Client: The target is a DoxX family protein from Mycobacteriaceae, possibly just one domain, and the binder is a 73-residue minibinder.

Target: MPKQNSRAATIAGLALAGAGLAHFAVPQLFEGVTKQAFPDNTRQHVYIDGGIETAVGLGLAAQQTRKLAFIGLIGYLLYLTGNAVRNR

Starting binder: NKEKKEEEEIELALLMMRIKLQIIIAKIAYYGENGDEDEAEEAAAEGVDFLASPEFIKLFKAYLKIVEKKLKN

Predicted complex (target, then binder):
């Protein structure tokens, strides 16, 4: 019952999925930020990051996939942060 | 080049803020999965307050000017 009723998690998931989809619609908006973590093949990484965020966001929005998507989000955060630090 | 270095600093700062937002989303998801809806709503409010903050808005506007300049050139 509590897992099915988290309105905050559903809204956050949909917001993240929307941000993920924006990478495909307006990649130019994300390229400068993405370059700071991924200076090589930056446009390809814009699309990769968009796909990950869309999938994780949709997974967070649905109660039955939220735990798996949370694990994926943690992995993505480590991947993003690690590349941001390494490419400094 | 002073201008290019300033642009890279803005882009990096926005990357750091993107990471901060995703950490807040992870907090929301963590509390929501545990059934702690009041805490999930507080974390969501933290996210909204961050997006509405003068610091984030100023940085995002500066970044948009960089994007517009690159599209014109």
């Amino acid at each position: 019952m509590p897992k099915q009723n988290s309105r905050a998690a559903t809204i956050a998931g949909l917001a993240l999925a929307g941000a993920g989809l924006a990478h495909f619609a307006v990649p130019q908006l994300f390229e400068g930020v993405t370059k700071q973590a991924f200076p090589d093949n930056t446009r390809q990484h814009v699309y990769i990051d968009g796909g990950i965020e869309t999938a994780v966001g949709l997974g967070l929005a649905a109660q039955q996939t939220r735990k798996l998507a949370f694990i994926g989000l943690i992995g993505y955060l480590l991947y993003l942060t690690g590349n941001a630090v390494r490419n400094r | 080049n002073k201008e290019k270095k300033e642009e890279e600093e803005i882009e990096l700062a926005l990357l750091m803020m993107r990471i901060k937002l995703q950490i807040i989303i992870a907090k929301i998801a963590y509390y929501g999965e545990n059934g702690d809806e009041d805490e999930a709503e507080e974390a969501a409010a933290e996210g909204v307050d961050f997006l509405a903050s003068p610091e984030f808005i100023k940085l995002f506007k500066a970044y948009l000017k960089i994007v517009e300049k690159k599209l014109k050139n």

What is the site like?

Consultant: It is mostly helical. Nonpolar target residues such as V33, L73, L77 and L80 lie alongside charged ones, including K35, E53 and K67. The binder's first helix covers most of it, with its second and third helices at the edges. All structures and outcomes here are computed, so real binding may differ. Each step modifies the template, meaning the best design so far.

Client: The first step changes the binder's E to L at position 8 and E to Q at position 11. E8 grazes target Q36, while E11 rests on G32 and Q36 and hydrogen-bonds to the latter. Is that a predicted gain or loss?

Consultant: A large loss. Both new residues keep the old contacts, so these explain little. Removing negative charge near target K35 may matter, but neither substitution is isolated.

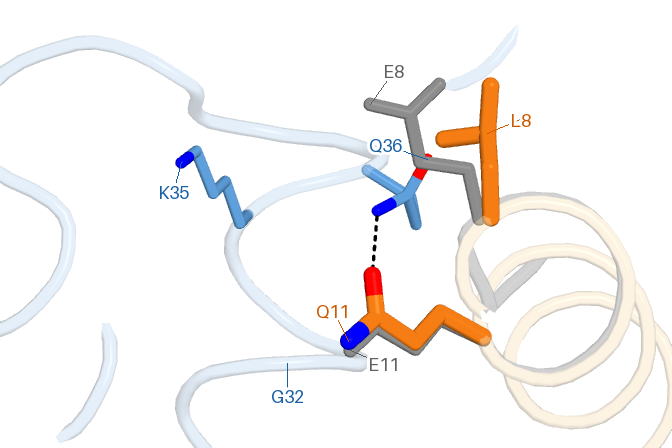
E to Q at position 11 and E to L at position 8 near target G32, K35 and Q36, with old side chains gray, new ones orange and target residues blue. Only one of the repeated predictions is pictured each time, with dashes for its possible hydrogen bonds; the text goes by what most predictions agree on, which may be fewer bonds.

Client: Rate R to K at position 18 with Y to R at position 63. R18 hydrogen-bonds to target H23 and forms a salt bridge with E53. Y63 lies against target L29, G32 and V33, hydrogen-bonding to their backbone.

Consultant: It hurts the prediction badly. K18 keeps the salt bridge and touches L80 but releases H23. R63 bonds to the backbone of Q28 and L29 without the ring's packing, a plausible cause, though the pairing leaves that open.

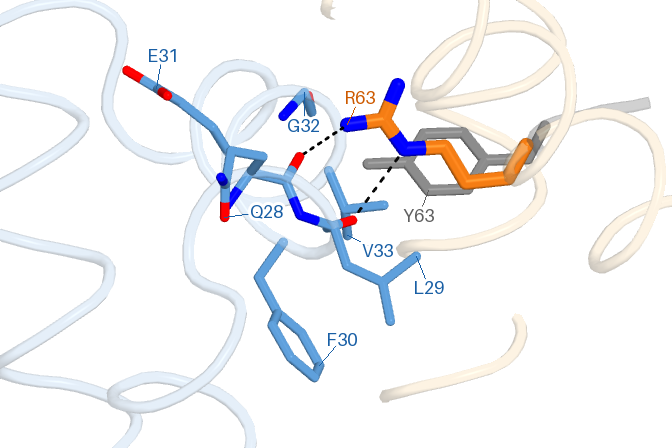
Y to R at position 63, beside target Q28 through V33.

Client: Binder E33 hydrogen-bonds to target Q63 and leans on R66 and K67. Is E to T at position 33 expected to keep, gain or lose binding?

Consultant: Likely to keep it, with the template unchanged. T33 touches only K67, which suggests the Q63 bond is dispensable.

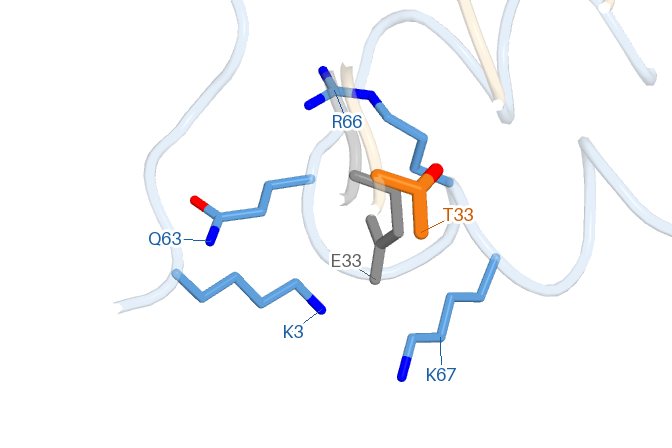
E to T at position 33, with target Q63, R66 and K67.

Client: Does A to L at position 40 cost any predicted binding? That alanine, on the second helix, just brushes target A8.

Consultant: Yes, a great deal. L40 contacts target N5 and A8, while binder E37 loses its hold on S6 and the R7 backbone. The larger side chain probably crowds this corner and disturbs the fit.

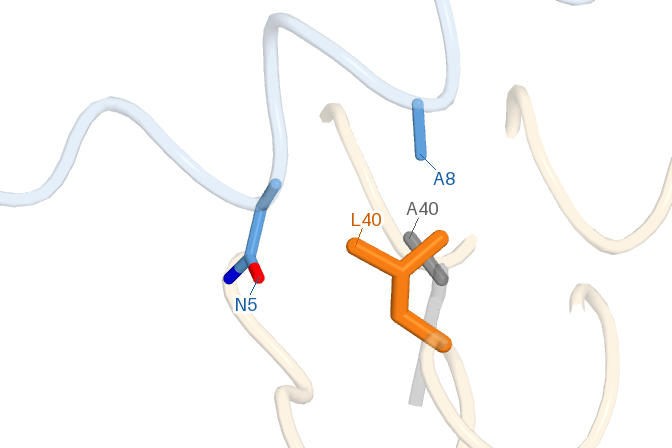
A to L at position 40, near target N5 and A8.

Client: Back to E33, beside target Q63, R66 and K67. Would E to R at position 33 be a modelled gain or loss?

Consultant: A loss. R33 still touches K67 but brings a positive charge close to it. Since uncharged threonine is tolerated, repulsion is the likely reason.

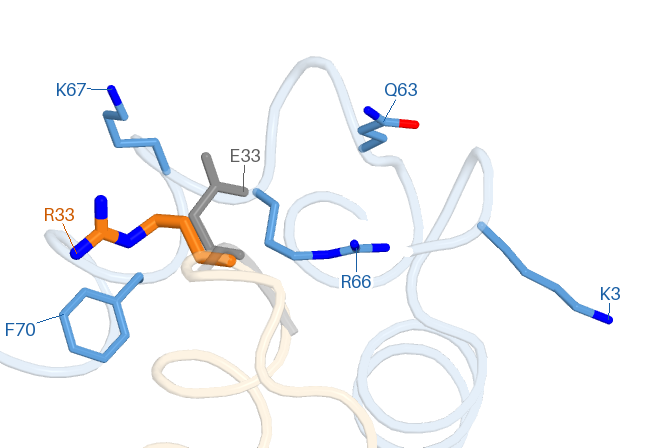
E to R at position 33, with target Q63, R66 and K67.

Client: How do you rate E to L at position 11 with R to H at position 18? E11 bonds to target Q36, and R18 to H23 and E53.

Consultant: Predicted binding suffers greatly. L11 packs against G32, V33 and Q36 without hydrogen bonding, and H18 has a hydrogen bond to E53 in place of the salt bridge. Either lost charge could be responsible.

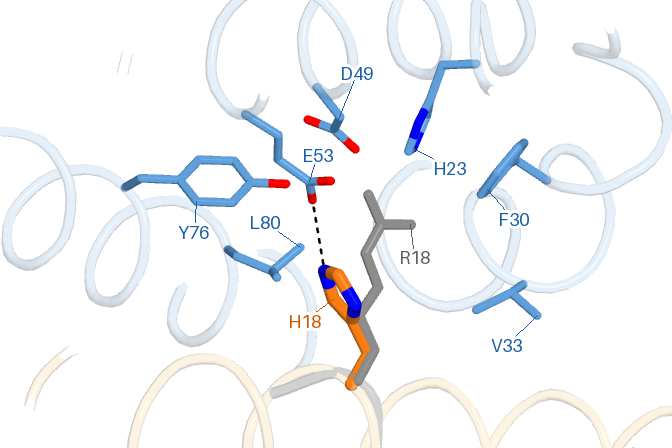
R to H at position 18, with target H23, E53 and Y76.

Client: What is expected of E to H at position 11 alone, given that glutamate's contacts with target G32 and Q36?

Consultant: Likely to lose binding, by a wide margin. H11 touches both and bonds to the G32 backbone, while binder Y63 loses its contact with G32. The ring may compete with Y63, but every replacement so far also removes the negative charge, a possible common cause.

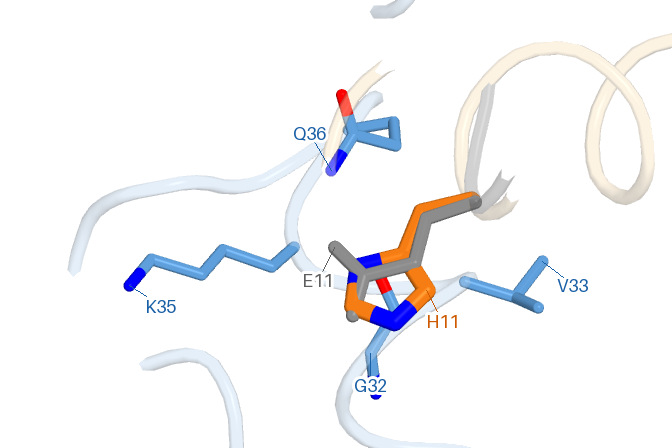
E to H at position 11, beside target G32, K35 and Q36.

Client: Binder L12 sits against target Q36 and R88. Does L to N at position 12 cost anything?

Consultant: No, predicted binding holds, and the template stays. N12 keeps Q36 and lets go of R88. With such polar neighbours, this position apparently has little need for a hydrophobic side chain.

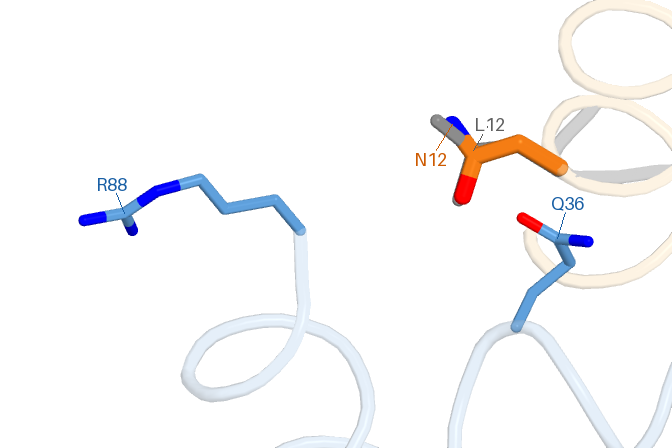
L to N at position 12, with target Q36 and R88.

Client: Binder A29 touches target L60. Is A to T at position 29 a gain or a loss?

Consultant: Neither, by prediction, so it is not carried forward. T29 keeps L60 and reaches target A9, which binder I28 stops touching. That looks like an even trade.

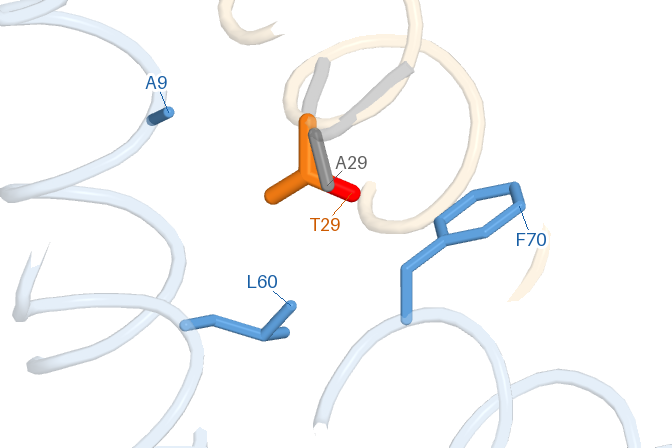
A to T at position 29, near target A9 and L60.

Client: Rate L to P at position 12 with I to M at position 28. L12 contacts target Q36 and R88, and I28 covers A8, A9 and A12.

Consultant: It hurts severely in the model. P12 retains only Q36, and M28 shifts to I11 and A12. Proline lacks the backbone NH that a helix needs, making it a suspect, but the altered packing at 28 could also contribute.

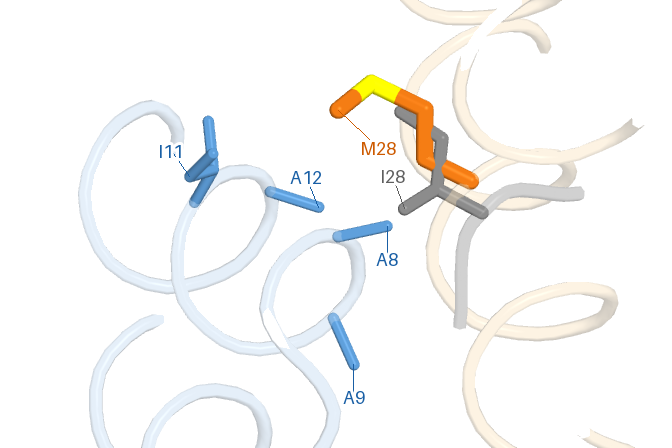
I to M at position 28, with target A8, A9, I11 and A12.

Client: Binder E37 hydrogen-bonds to target S6 and the backbone of R7 and A8, and A40 grazes A8. What is the forecast for E to N at position 37 with A to V at position 40?

Consultant: Likely to lose binding heavily. N37 only skims Q4 and N5, and V40 skims N5 and A8. The lost bonds may count, but leucine's result suggests that bulk at 40 could be enough.

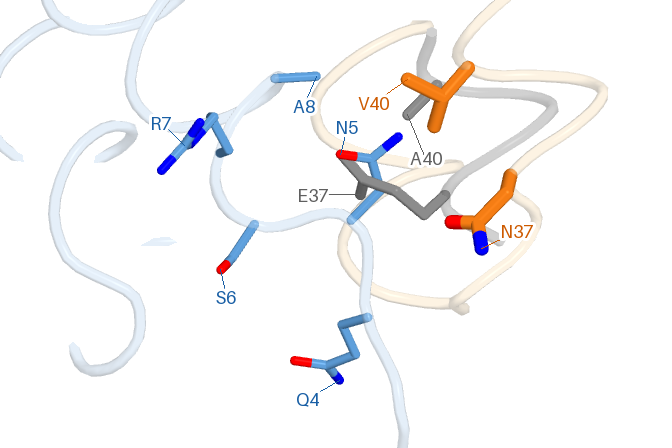
E to N at position 37 and A to V at position 40, beside target Q4 through A8.

Client: Does R to K at position 18 cost anything on its own? The arginine engages target H23 and E53.

Consultant: No, it gains predicted binding and becomes the template. K18 keeps the E53 salt bridge without the H23 bond. A slimmer cation may fit better, though the contacts do not establish why. This also points to arginine at 63 as the problem in the earlier pair.

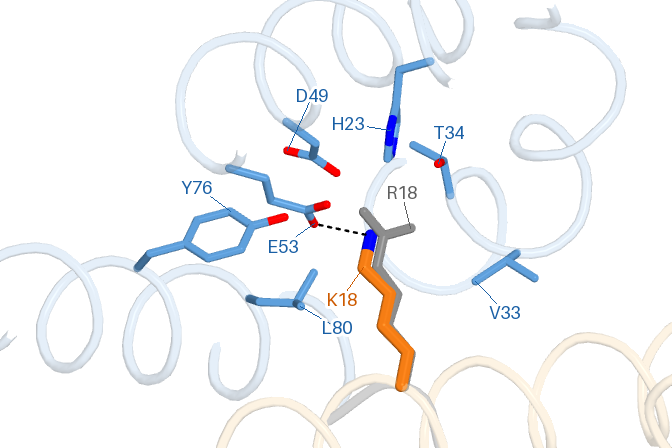
R to K at position 18, with target H23, E53 and Y76.

Client: On that template, take L to F at position 15 with A to L at position 44. L15 nestles among target V33, Q36, A37 and L80, while A44 hardly reaches A8. Gain or loss?

Consultant: A predicted gain, and both are carried forward. F15 keeps those neighbours and adds A84, while L44 packs against A8 and I11. Binder E41 gains a salt bridge to target R7, although E11 leaves Q36. Fuller nonpolar coverage probably helps, but the credit cannot be divided.

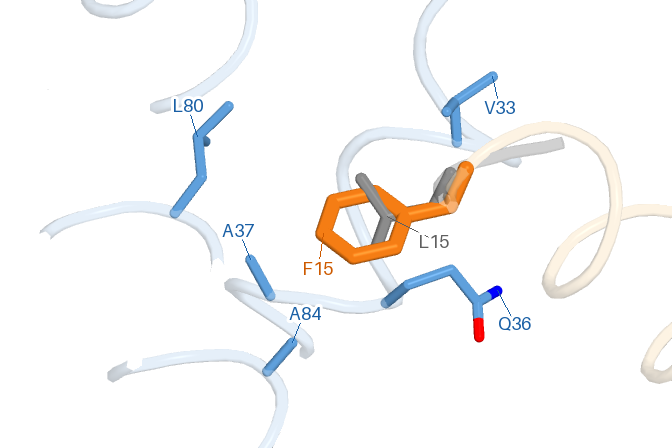
L to F at position 15, among target V33, Q36, A37, L80 and A84.

Client: Rate Y to S at position 63, where the tyrosine packs and hydrogen-bonds along target L29, G32 and V33.

Consultant: It hurts predicted binding. S63 makes no lasting target contact. Serine seems too short, and together with the arginine result this suggests that the ring's packing matters.

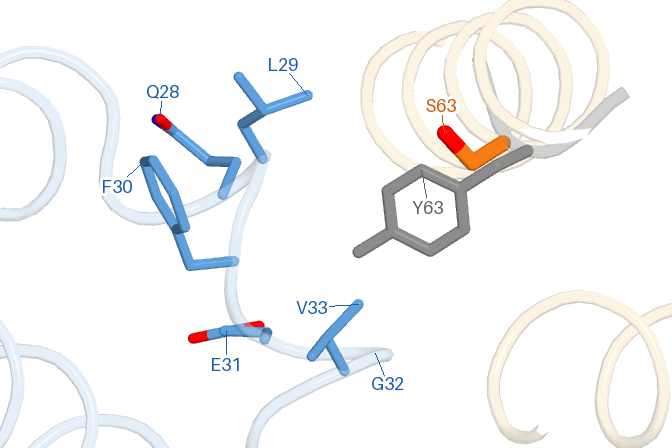
Y to S at position 63, beside target Q28 through V33.

Client: Is Q to N at position 22 with E to S at position 37 expected to keep binding? Q22 bonds to target E53 and touches Y76 and L77, and E37 holds S6, R7 and A8.

Consultant: Likely to keep it, without replacing the template. N22 rests on L73 and L77, and S37 has no stable contact. Binder K18 adds a salt bridge to target D49 and a hydrogen bond to Y76, perhaps compensating. E37's bonds appear not to be essential here.

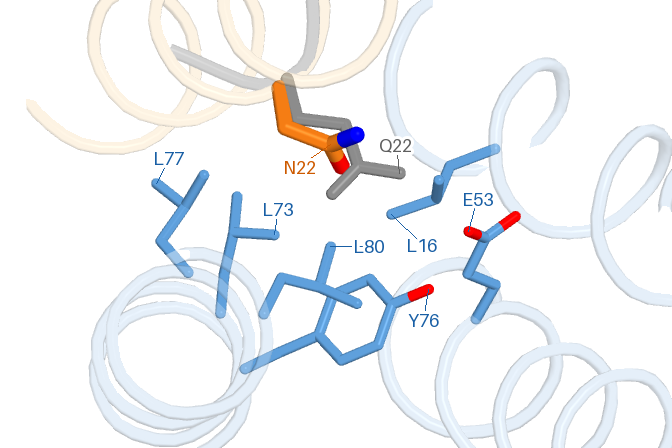
Q to N at position 22, with target E53, L73, Y76 and L77.

Client: Is there a cost to E to R at position 33 with E to T at position 37? E33 now forms a salt bridge with target K3 beside R66 and K67, and E37 bonds to S6, R7 and A8.

Consultant: Yes, modelled binding falls. R33 loses the bridge and again puts like charge near K67, while T37 bonds to Q4 instead. Repulsion fits the earlier result at 33, though T37 may share the blame.

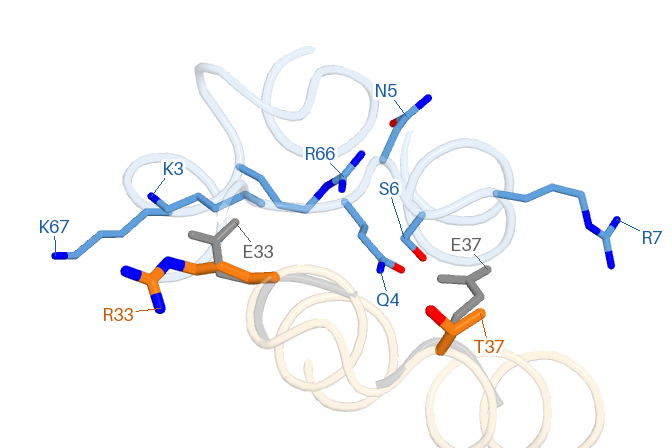
E to R at position 33 and E to T at position 37, with target K3 through R7, R66 and K67.

Client: Binder A13 has no consistent target contact. Would A to R at position 13 be a gain or a loss?

Consultant: Neither is predicted, so the template stands. R13 finds no partner either, presumably because it faces away from the site.

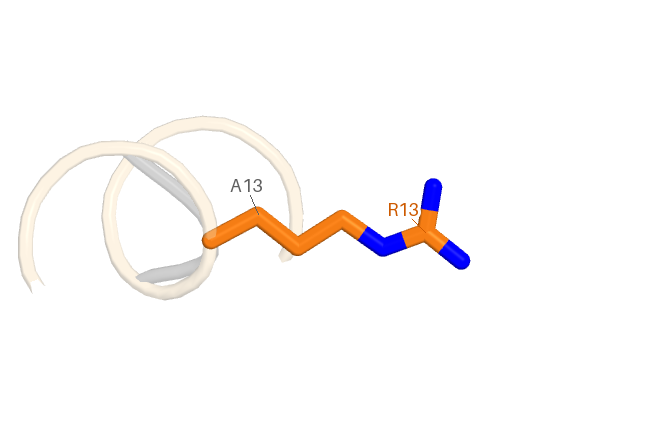
A to R at position 13, with no target residue close enough to draw.

Client: Rate I to K at position 23. In the template, that isoleucine only grazes target L77.

Consultant: Neutral in the prediction, and not adopted. K23 grazes L77 too, and its charge can probably stay in solvent.

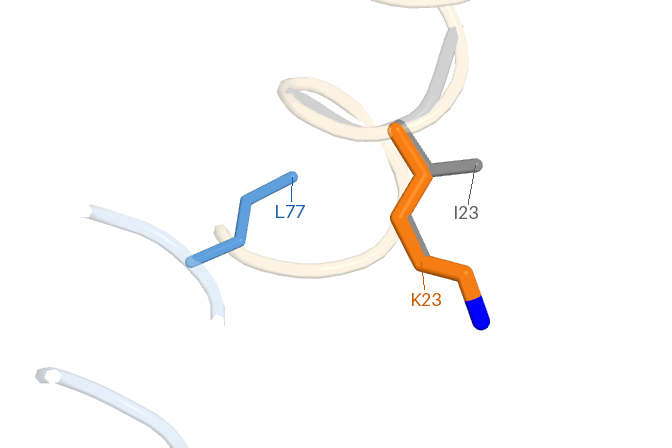
I to K at position 23, near target L77.

Client: Which design is best overall?

Consultant: The template carrying F15, K18 and L44. It is predicted to bind better than the start, with a confidently modelled interface.

Final binder: NKEKKEEEEIELALFMMKIKLQIIIAKIAYYGENGDEDEAEEALAEGVDFLASPEFIKLFKAYLKIVEKKLKN

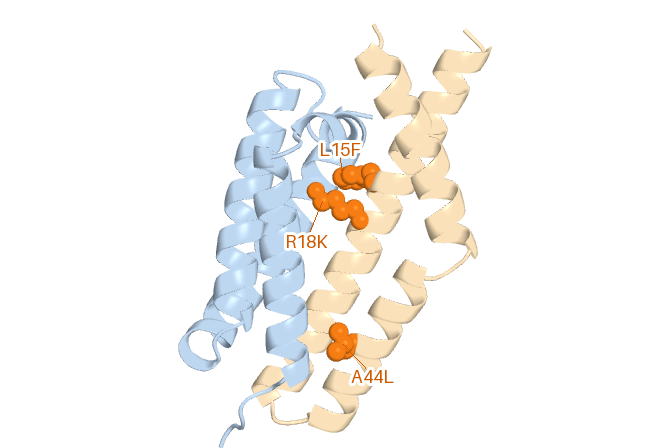
The final complex, with the target pale blue, the binder pale orange and side chains that differ from the start as orange spheres.

Client: So what does this target want from a binder?

Consultant: The predictions favor lysine at 18 opposite target E53, tyrosine at 63 along L29, G32 and V33, and glutamate at 11, which ends up in a salt bridge with K35. As a pair, they favor phenylalanine at 15 between target V33 and L80 and leucine at 44 over A8 and I11. Binder I19, I25 and I28 supply further nonpolar packing, though none is changed alone.

Binder positions 12, 13, 23 and 29 tolerate some variation, as do 22 and 37 together. The predictions argue against positive charge at 33 near target K67, anything bulky at 40, and giving up the acid at 11 or the ring at 63. Proline in the first helix is probably best avoided too.